The target was a predicted thioesterase from Actinomycetes, or possibly one domain of it.

Target sequence: MSGEIAVVSNERRITVSPEDSASRWGNPGVEVLSTPAILGHVERLCADLLQPQLAPSEMTVGVRVVMNHRAPARIGEVVVIQATAAGDVSQPQFDFAVKSVDGSVLCDGVHQRAVVDADRFRARISG

Starting nanobody, numbered sequentially: QVQLVESGGGLVQPGRSLRLSCAASGYSISYLRGAWYRQAPGKQRELVASISFRSSTDYADSVKGRFTISRDNGKNTVYLQMNSLKPEDTAVYYCNVGNGAYWGQGTQVTVSS

Backbone model:
Amino acid sequence: MSGEIAVVSNERRITVSPEDSASRWGNPGVEVLSTPAILGHVERLCADLLQPQLAPSEMTVGVRVVMNHRAPARIGEVVVIQATAAGDVSQPQFDFAVKSVDGSVLCDGVHQRAVVDADRFRARISG
Amino acid sequence: QVQLVESGGGLVQPGRSLRLSCAASGYSISYLRGAWYRQAPGKQRELVASISFRSSTDYADSVKGRFTISRDNGKNTVYLQMNSLKPEDTAVYYCNVGNGAYWGQGTQVTVSS
């Protein structure tokens, strides 16, 4: 019988949109899922994974990313974004991957977030 | 699957203390919010205390200053220290982990002369 312990993880399927295209980042004619768009989708997934486990006054902000962008995905392709929280809870970190529907790894890496008090953080950046 | 086992309930006199434990198995709870709820006869279940995965705590007004929620991730356990117990604290106490995802069976706390 498996003794596997489940970790905090999830996945999200997206269809690559024109908004995600590398051509919007100074790459004319390059109509593929851009590296910046991947980061945006990864950040949203990771933040959404943690928020229900935080106090109402807490939020997370991104502080580090390491990304290996291995292969393209065309506009209209469906990709699966996966993230798993790991490591010490004082320094939340995610192992993430972006895969084609057939399981080919298009991108992978690690992403670290910091937990902050939302009101205190907003006050700090408004001044 | 996460199994939660509560312990530490019982019958005590007013003014005394109890410590509830919620031991989780089958699943690490380190990244999960912990919470204690209680339900007195004829009443709705109410939140007593919660602790975020970063150990930020929150308490119902009726227990502030008397109860302390804590966690020990090395033991995969959430605790509720209940001091200065009053008859109105009498209830079944339930452990919750994962913001509603997993529940214990409950442990009875009775505060009576």

All structures and binding outcomes described here came from a structure prediction model and were not measured.

Trial 1 combined Y27K and F53Y and gave a much poorer predicted binder than the starting design, which remained the baseline. In the binder's CDR2, F53 had nestled among target L50, Q53, L54, V89, P92 and V115, while Y27 in CDR1 only grazed target I5 and V8. The variant could not be placed reliably. An added hydroxyl may suit that largely nonpolar pocket poorly, although the two edits were not separated.

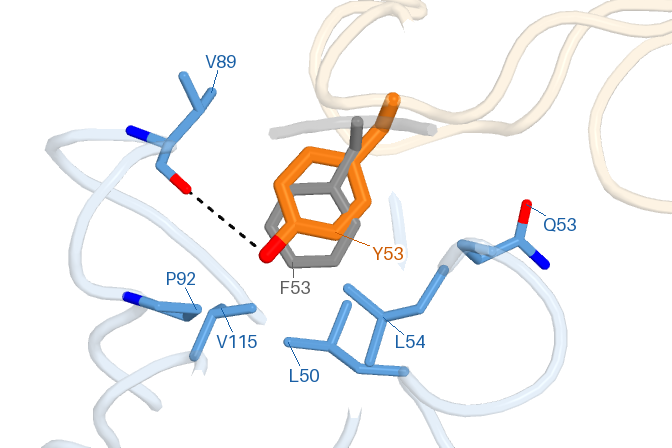
F53Y, with the old side chain in gray, the new one in orange and target L50, Q53, L54, V89, P92 and V115 in blue. Here and below, any dashes link polar atoms that lie close in one sampled model; only those that persist from model to model count as bonds in the text.

In trial 2, G26M, Y27I, F53V and S56Y sharply decreased predicted affinity, leaving no dependable pose. Of these binder positions, only F53 had made substantial contact, with S56 just brushing target A55 and E58. Valine may have been too short to replace the phenyl ring.

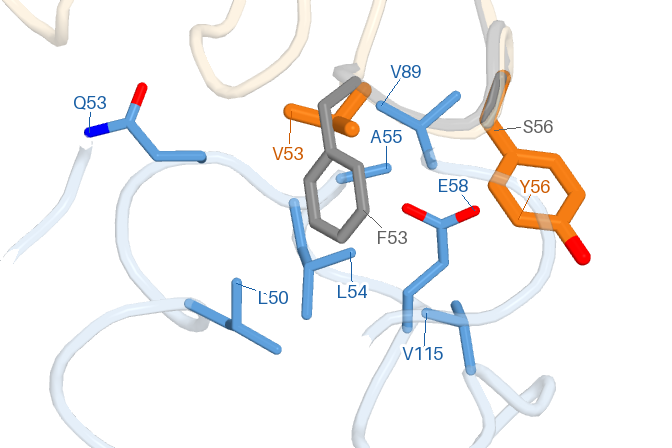
F53V and S56Y, laid onto the baseline pose, near target L50, L54, A55 and E58.

With Y27G, L32V, R33L and S56W, trial 3 was predicted to bind far more weakly. Binder L32 and R33 had both rested against target Q53, a helical residue to which R33 also made a backbone hydrogen bond. Disturbing this pair or crowding position 56 could have been costly, but the new contacts were too uncertain to tell.

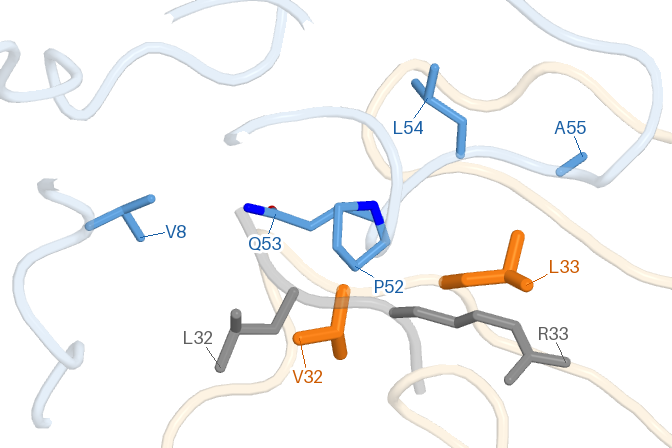
R33L and L32V beside target V8, P52, Q53, L54 and A55.

Trial 4 introduced S30G, Y31F and S52I and was much less likely to bind, by the model. Binder Y31 had lain against target V8, L50, A85, A86, V89 and P92 and hydrogen-bonded to the backbone of A86, G87 and D88. Binder S52 had hydrogen-bonded to target E58. Neither replacement has a hydroxyl, which may explain why no convincing complex emerged.

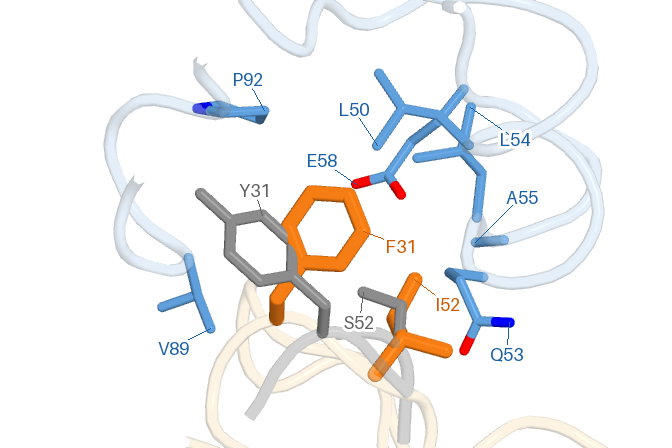
Y31F and S52I with target L50, L54, E58, V89 and P92.

Trial 5, R33K with R54V, produced a better predicted binder and became the baseline. Binder K33 kept the arginine's contacts with target Q53 and added a hydrogen bond to the backbone of target L54. Binder V54 gave up target S90 but still touched V115, a reasonable partner for a small nonpolar side chain. Nearby, binder S56 gained a hydrogen bond to target E58. The added polar contacts may account for the improvement, though neither edit was tested alone.

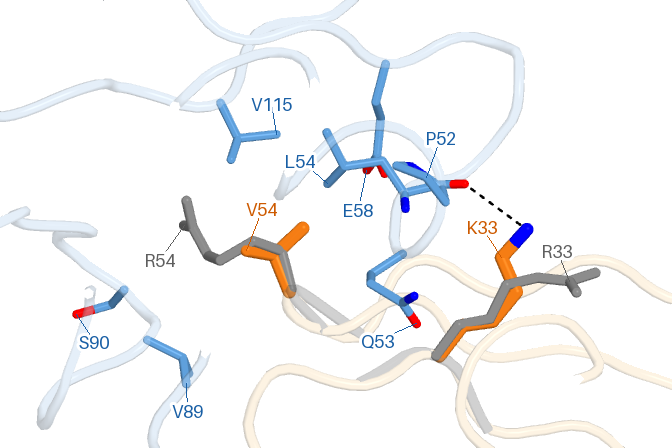
R33K and R54V with target Q53, L54, E58, S90 and V115.

In trial 6, G26Q, S55G, S56K and A101Q increased predicted affinity, and all were carried forward. Binder K56 exchanged the serine's hydrogen bond for packing against target A55 and E58. A long, positively charged side chain plausibly suits this acidic neighborhood. Binder Q26, G55 and Q101 made no consistent contact, so any contribution from them was not evident at the interface.

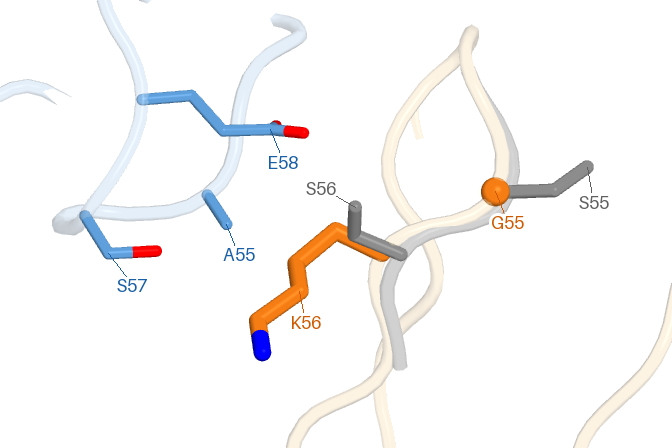
S56K and S55G near target A55, S57 and E58.

The edits of trial 7, S28D, L32R, K56N and G98S, were expected to reduce affinity greatly. Yet hydrogen bonds appeared from binder R32 to the backbone of target V7, from binder N56 to target S57 and E58, and from binder S98 to target Q53. The contacts did not explain the loss. Polar groups must shed water to pair at an interface, so additional hydrogen bonds need not bring a net gain.

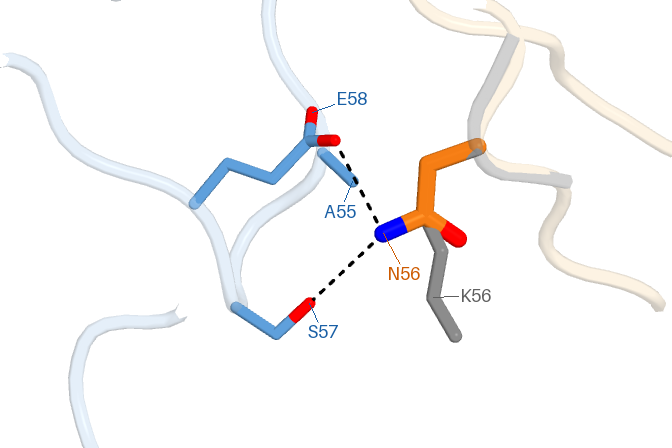
K56N beside target A55, S57 and E58.

Trial 8 tested S52N, G98K and N99E, and predicted affinity fell steeply. Binder S52 had fitted against target L54 and A55 while bonding to E58, and N99 in CDR3 had touched target P52 and bonded to its backbone. The variant had no trustworthy pose. Asparagine may have been too large for the serine's site, or the new charges may have been unwelcome beside the target helix.

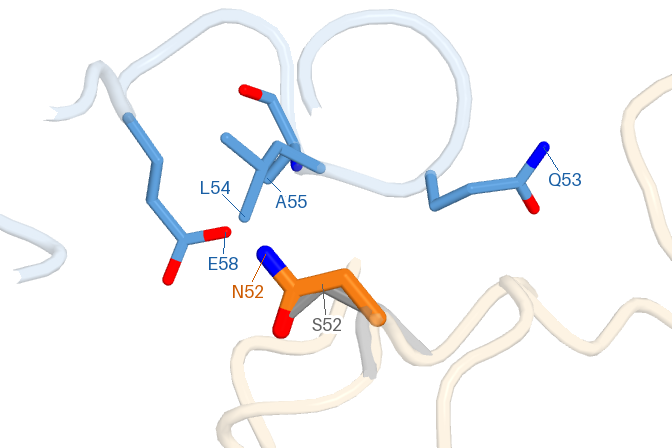
S52N, superimposed on the baseline pose, with target Q53, L54, A55 and E58.

S52T, F53R and N99L made trial 9 a far poorer predicted binder, with no settled position on the target. Arginine brought a charge to the position that had filled the hydrophobic pocket, a likely penalty. Leucine also lacked the amide with which binder N99 could bond to the backbone of target P52.

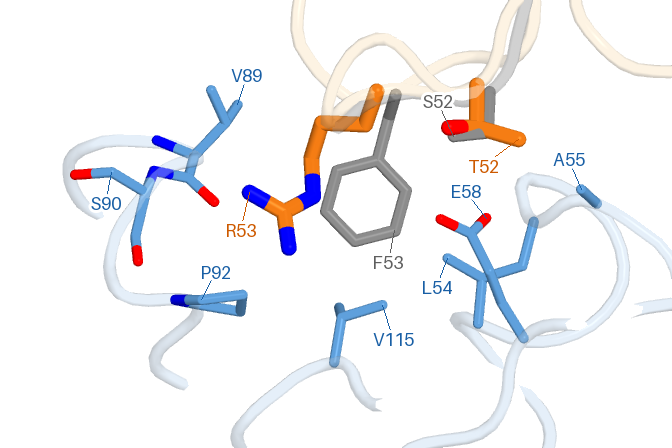
F53R and S52T, laid onto the baseline pose, near target L54, E58, V89 and V115.

Trial 10 carried S52H, F53V and K56H and was predicted to bind much more weakly. Binder V53 kept the backbone hydrogen bond with target Q53 and still touched V89, but no longer reached L50, L54, P92 or V115. Neither histidine engaged target E58, and binder K33 lost its bond to target L54. Backbone pairing apparently could not compensate for an emptier pocket and the losses around it.

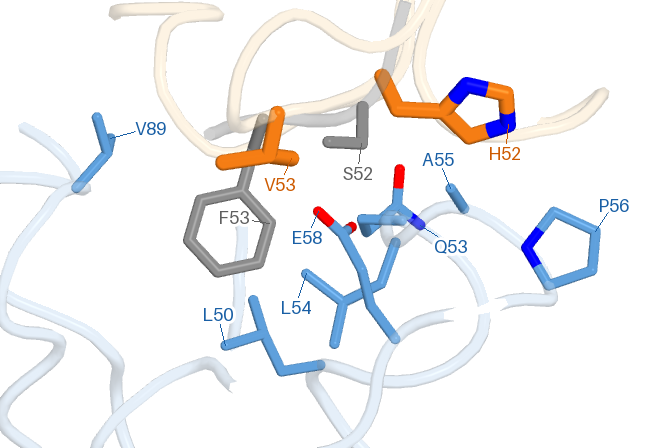
F53V and S52H with target L50, Q53, L54, A55, E58 and V89.

After L32I, S52N, V54N and G98T in trial 11, the model rated binding far less likely and offered no reliable arrangement. Asparagine at binder position 54 put a polar amide where valine had met target V115. The compact S52 had also been replaced again, and either change could have contributed.

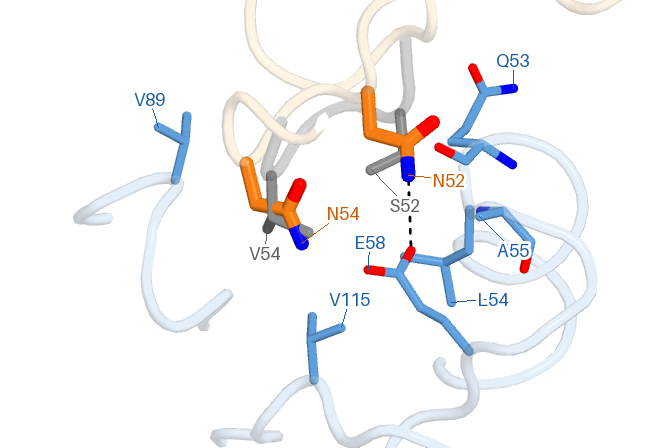
S52N and V54N near target L54, A55, E58 and V115.

Trial 12 combined Y27D, Y31F and F53L, and predicted affinity decreased. Binder F31 stayed in the tyrosine's site but made no hydrogen bonds to the backbone of target A86, G87 and D88. Binder L53 retained target Q53, L54 and V89 while losing L50, P92 and V115, and binder D27 let go of target I5. Keeping an aromatic ring at 31 and a sizeable nonpolar group at 53 may have limited the damage.

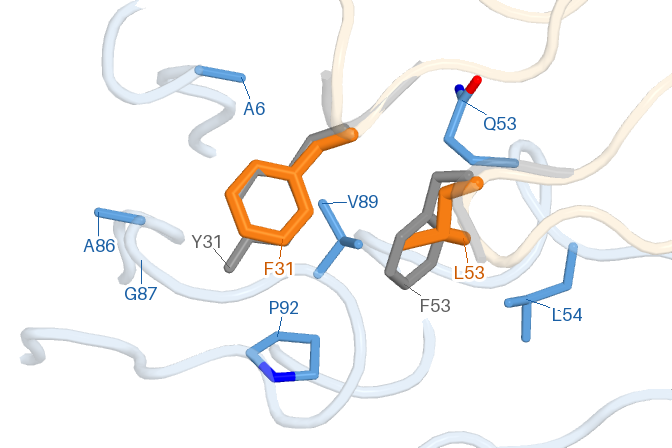
Y31F and F53L with target Q53, L54, A86, G87, V89 and P92.

In trial 13, Y31N and F53M yielded a much poorer predicted binder. Binder M53 preserved the phenylalanine's contacts except for target V115. Binder N31, however, lost all of the tyrosine's partners and touched only target I5, while binder N99 lost its hydrogen bond to target P52. This pattern suggested that removing the tyrosine was the larger problem, although it was not isolated.

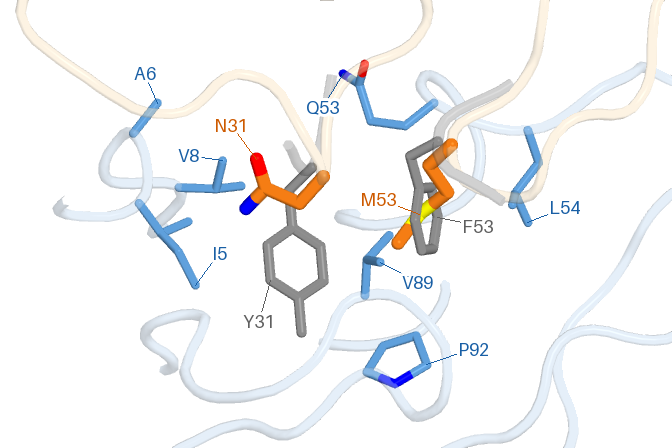
Y31N and F53M with target I5, V8, Q53, L54, V89 and P92.

Trial 14, comprising Q26G, F53R and V54S, was predicted to bind far more weakly. Binder Q26 had made no regular contact, whereas F53 and V54 had together covered target V115. The new interface could not be defined, but a charged and a polar residue were probably a poor match for this greasy surface.

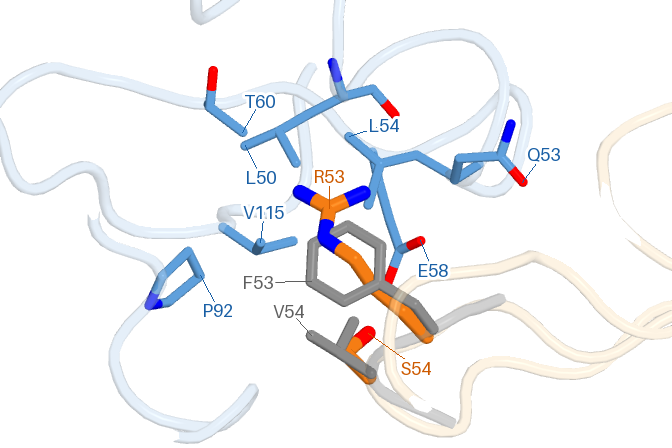
F53R and V54S, overlaid on the baseline pose, near target L50, L54, E58, P92 and V115.

With Y27I, L32F and D58E, trial 15 was predicted to bind more tightly and became the baseline. Binder L32 had only skimmed target V8 and Q53, whereas the larger F32 lay against V7 and V8. Binder I27 contacted target A6 instead of I5, and the binder's E58, longer than aspartate, settled against target P56. Binder Y31 traded target L50 for G87, and the backbones of binder Q26 and S28 hydrogen-bonded with that of target A6. Together, the edits appeared to seat CDR1 more closely along the target's N-terminal segment.

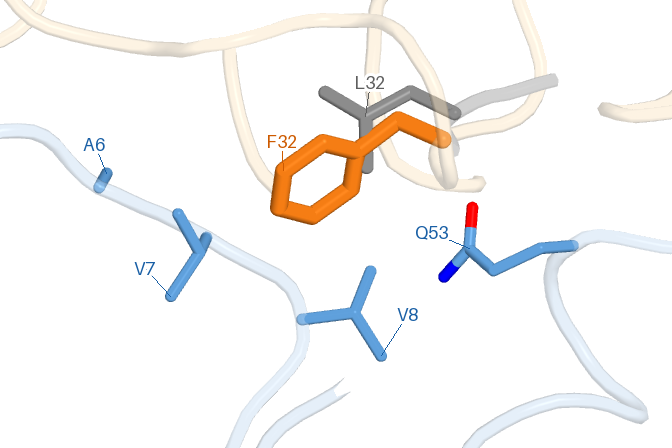
L32F beside target A6, V7, V8 and Q53.

Trial 16 introduced F53Y and Y102W, which were expected to reduce affinity substantially. Binder Y53 kept its backbone bond with target Q53 but lost P92 and V115, consistent with a hydroxyl fitting the pocket badly. Binder W102 leaned on target A6, while binder S28 lost its backbone bond to that residue. Either site could have been responsible.

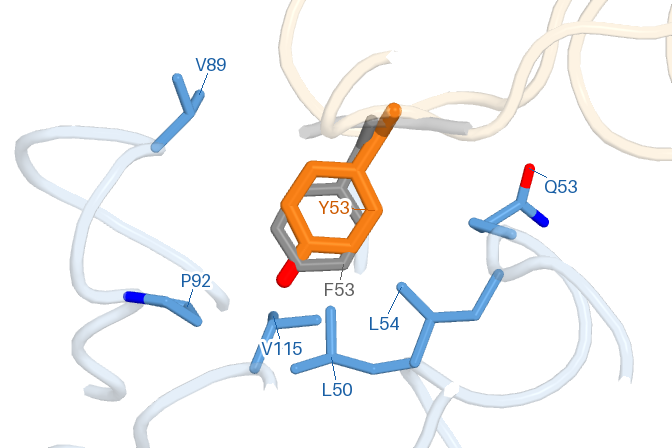
F53Y among target L50, Q53, L54, V89, P92 and V115.

S28G, F32L and F53W, in trial 17, caused a large drop in predicted affinity. Binder W53 reached the same target residues as phenylalanine, so the visible losses were in CDR1. Binder G28 no longer paired with the backbone of target A6, binder L32 missed target V7, and binder Y31 lost its bond to target D88. A more flexible, less well packed loop was one possible cause, and strain from the bulkier tryptophan was another.

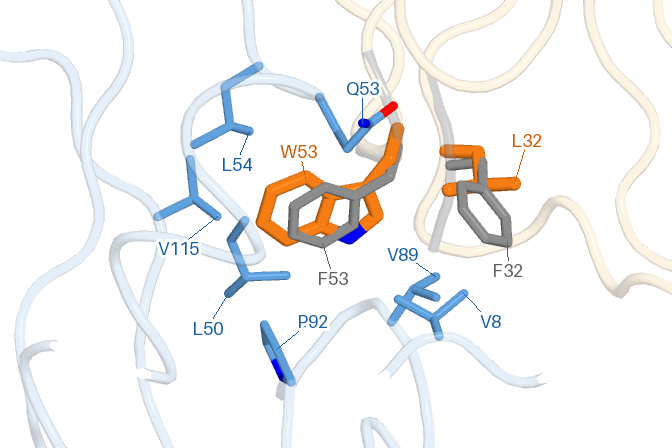
F53W and F32L with target V8, L50, Q53, L54, P92 and V115.

Trial 18 made the edits S30L, S52N, F53I and N99P and was much less likely to bind, according to the model. Binder I53 touched only target Q53 and L54 and lacked the backbone hydrogen bond. Binder N52 still bonded to target E58 but no longer sat against L54 and A55, suggesting that size mattered there as well as polarity. Binder K33 also lost its bond to target L54. New contacts from binder L30 to target V89 and binder K56 to target S57 evidently did not compensate.

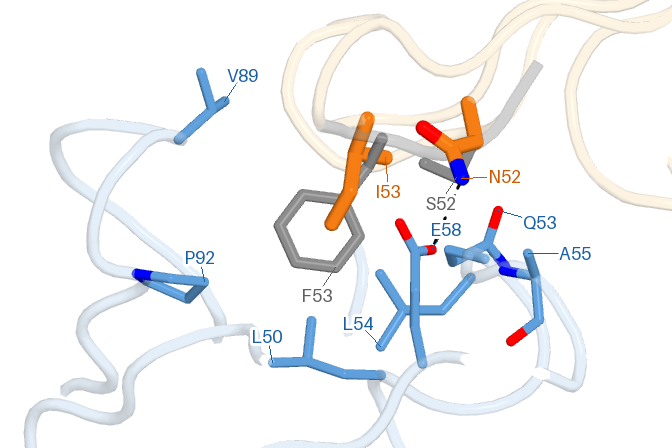
F53I and S52N with target Q53, L54, A55, E58 and V89.

In trial 19, I27L, F32I and G98F gave a far poorer predicted binder. Binder L27 still touched target A6, but binder I32 kept only target V8, and binder S28 lost its backbone bond with target A6. Binder F98 gained packing against target V8 and Q53. Its bulk may have displaced CDR1, or isoleucine may have supported that loop less well than phenylalanine.

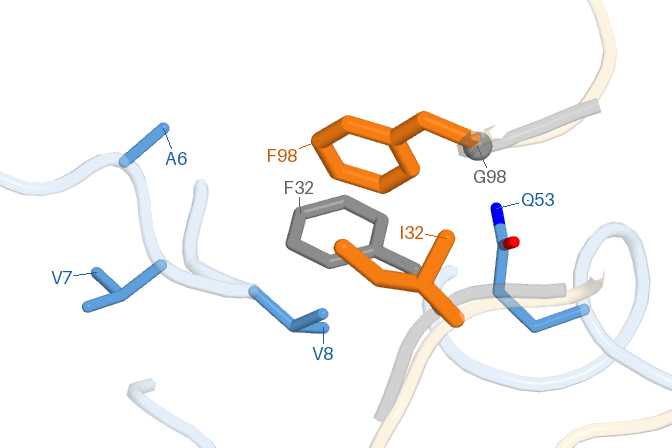
F32I and G98F near target A6, V7, V8 and Q53.

The best design overall was that of trial 15, a far better predicted binder than the starting nanobody, with a confidently modelled interface. It carried R33K and R54V from trial 5, G26Q, S55G, S56K and A101Q from trial 6, and its own Y27I, L32F and D58E.

Final sequence: QVQLVESGGGLVQPGRSLRLSCAASQISISYFKGAWYRQAPGKQRELVASISFVGKTEYADSVKGRFTISRDNGKNTVYLQMNSLKPEDTAVYYCNVGNGQYWGQGTQVTVSS

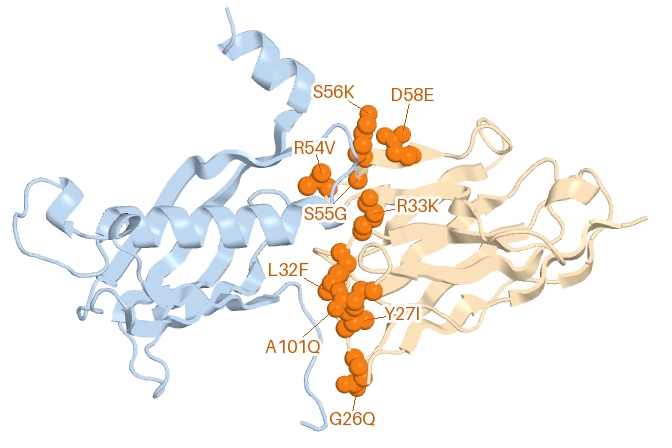
The final complex, with the target in pale blue, the binder in pale orange and side chains that differ from the start as orange spheres.

The predictions favored an interface built around two aromatic binder residues, although individual preferences were inferred from combined edits. Phenylalanine at 53 filled the pocket lined by target L50, L54, V89, P92 and V115 and paired its backbone with target Q53. Tyrosine at 31 combined ring packing with hydrogen bonds to the backbone of target A86 to D88. Around them, the favored binder had a small hydroxyl side chain at 52 and lysine at 56 beside target E58, lysine at 33 against target Q53 and L54, and a compact nonpolar residue at 54 on target V115. In CDR1, it placed phenylalanine at 32 on target V7 and V8 and paired the backbone at 26 and 28 with target A6.

The predictions disfavored every variant that replaced binder Y31, S52 or F53, even conservatively, and every one that enlarged G98 or replaced N99. They argued against charge or a shortened side chain in the hydrophobic pocket, and against peripheral contacts gained at the expense of central packing or backbone hydrogen bonds.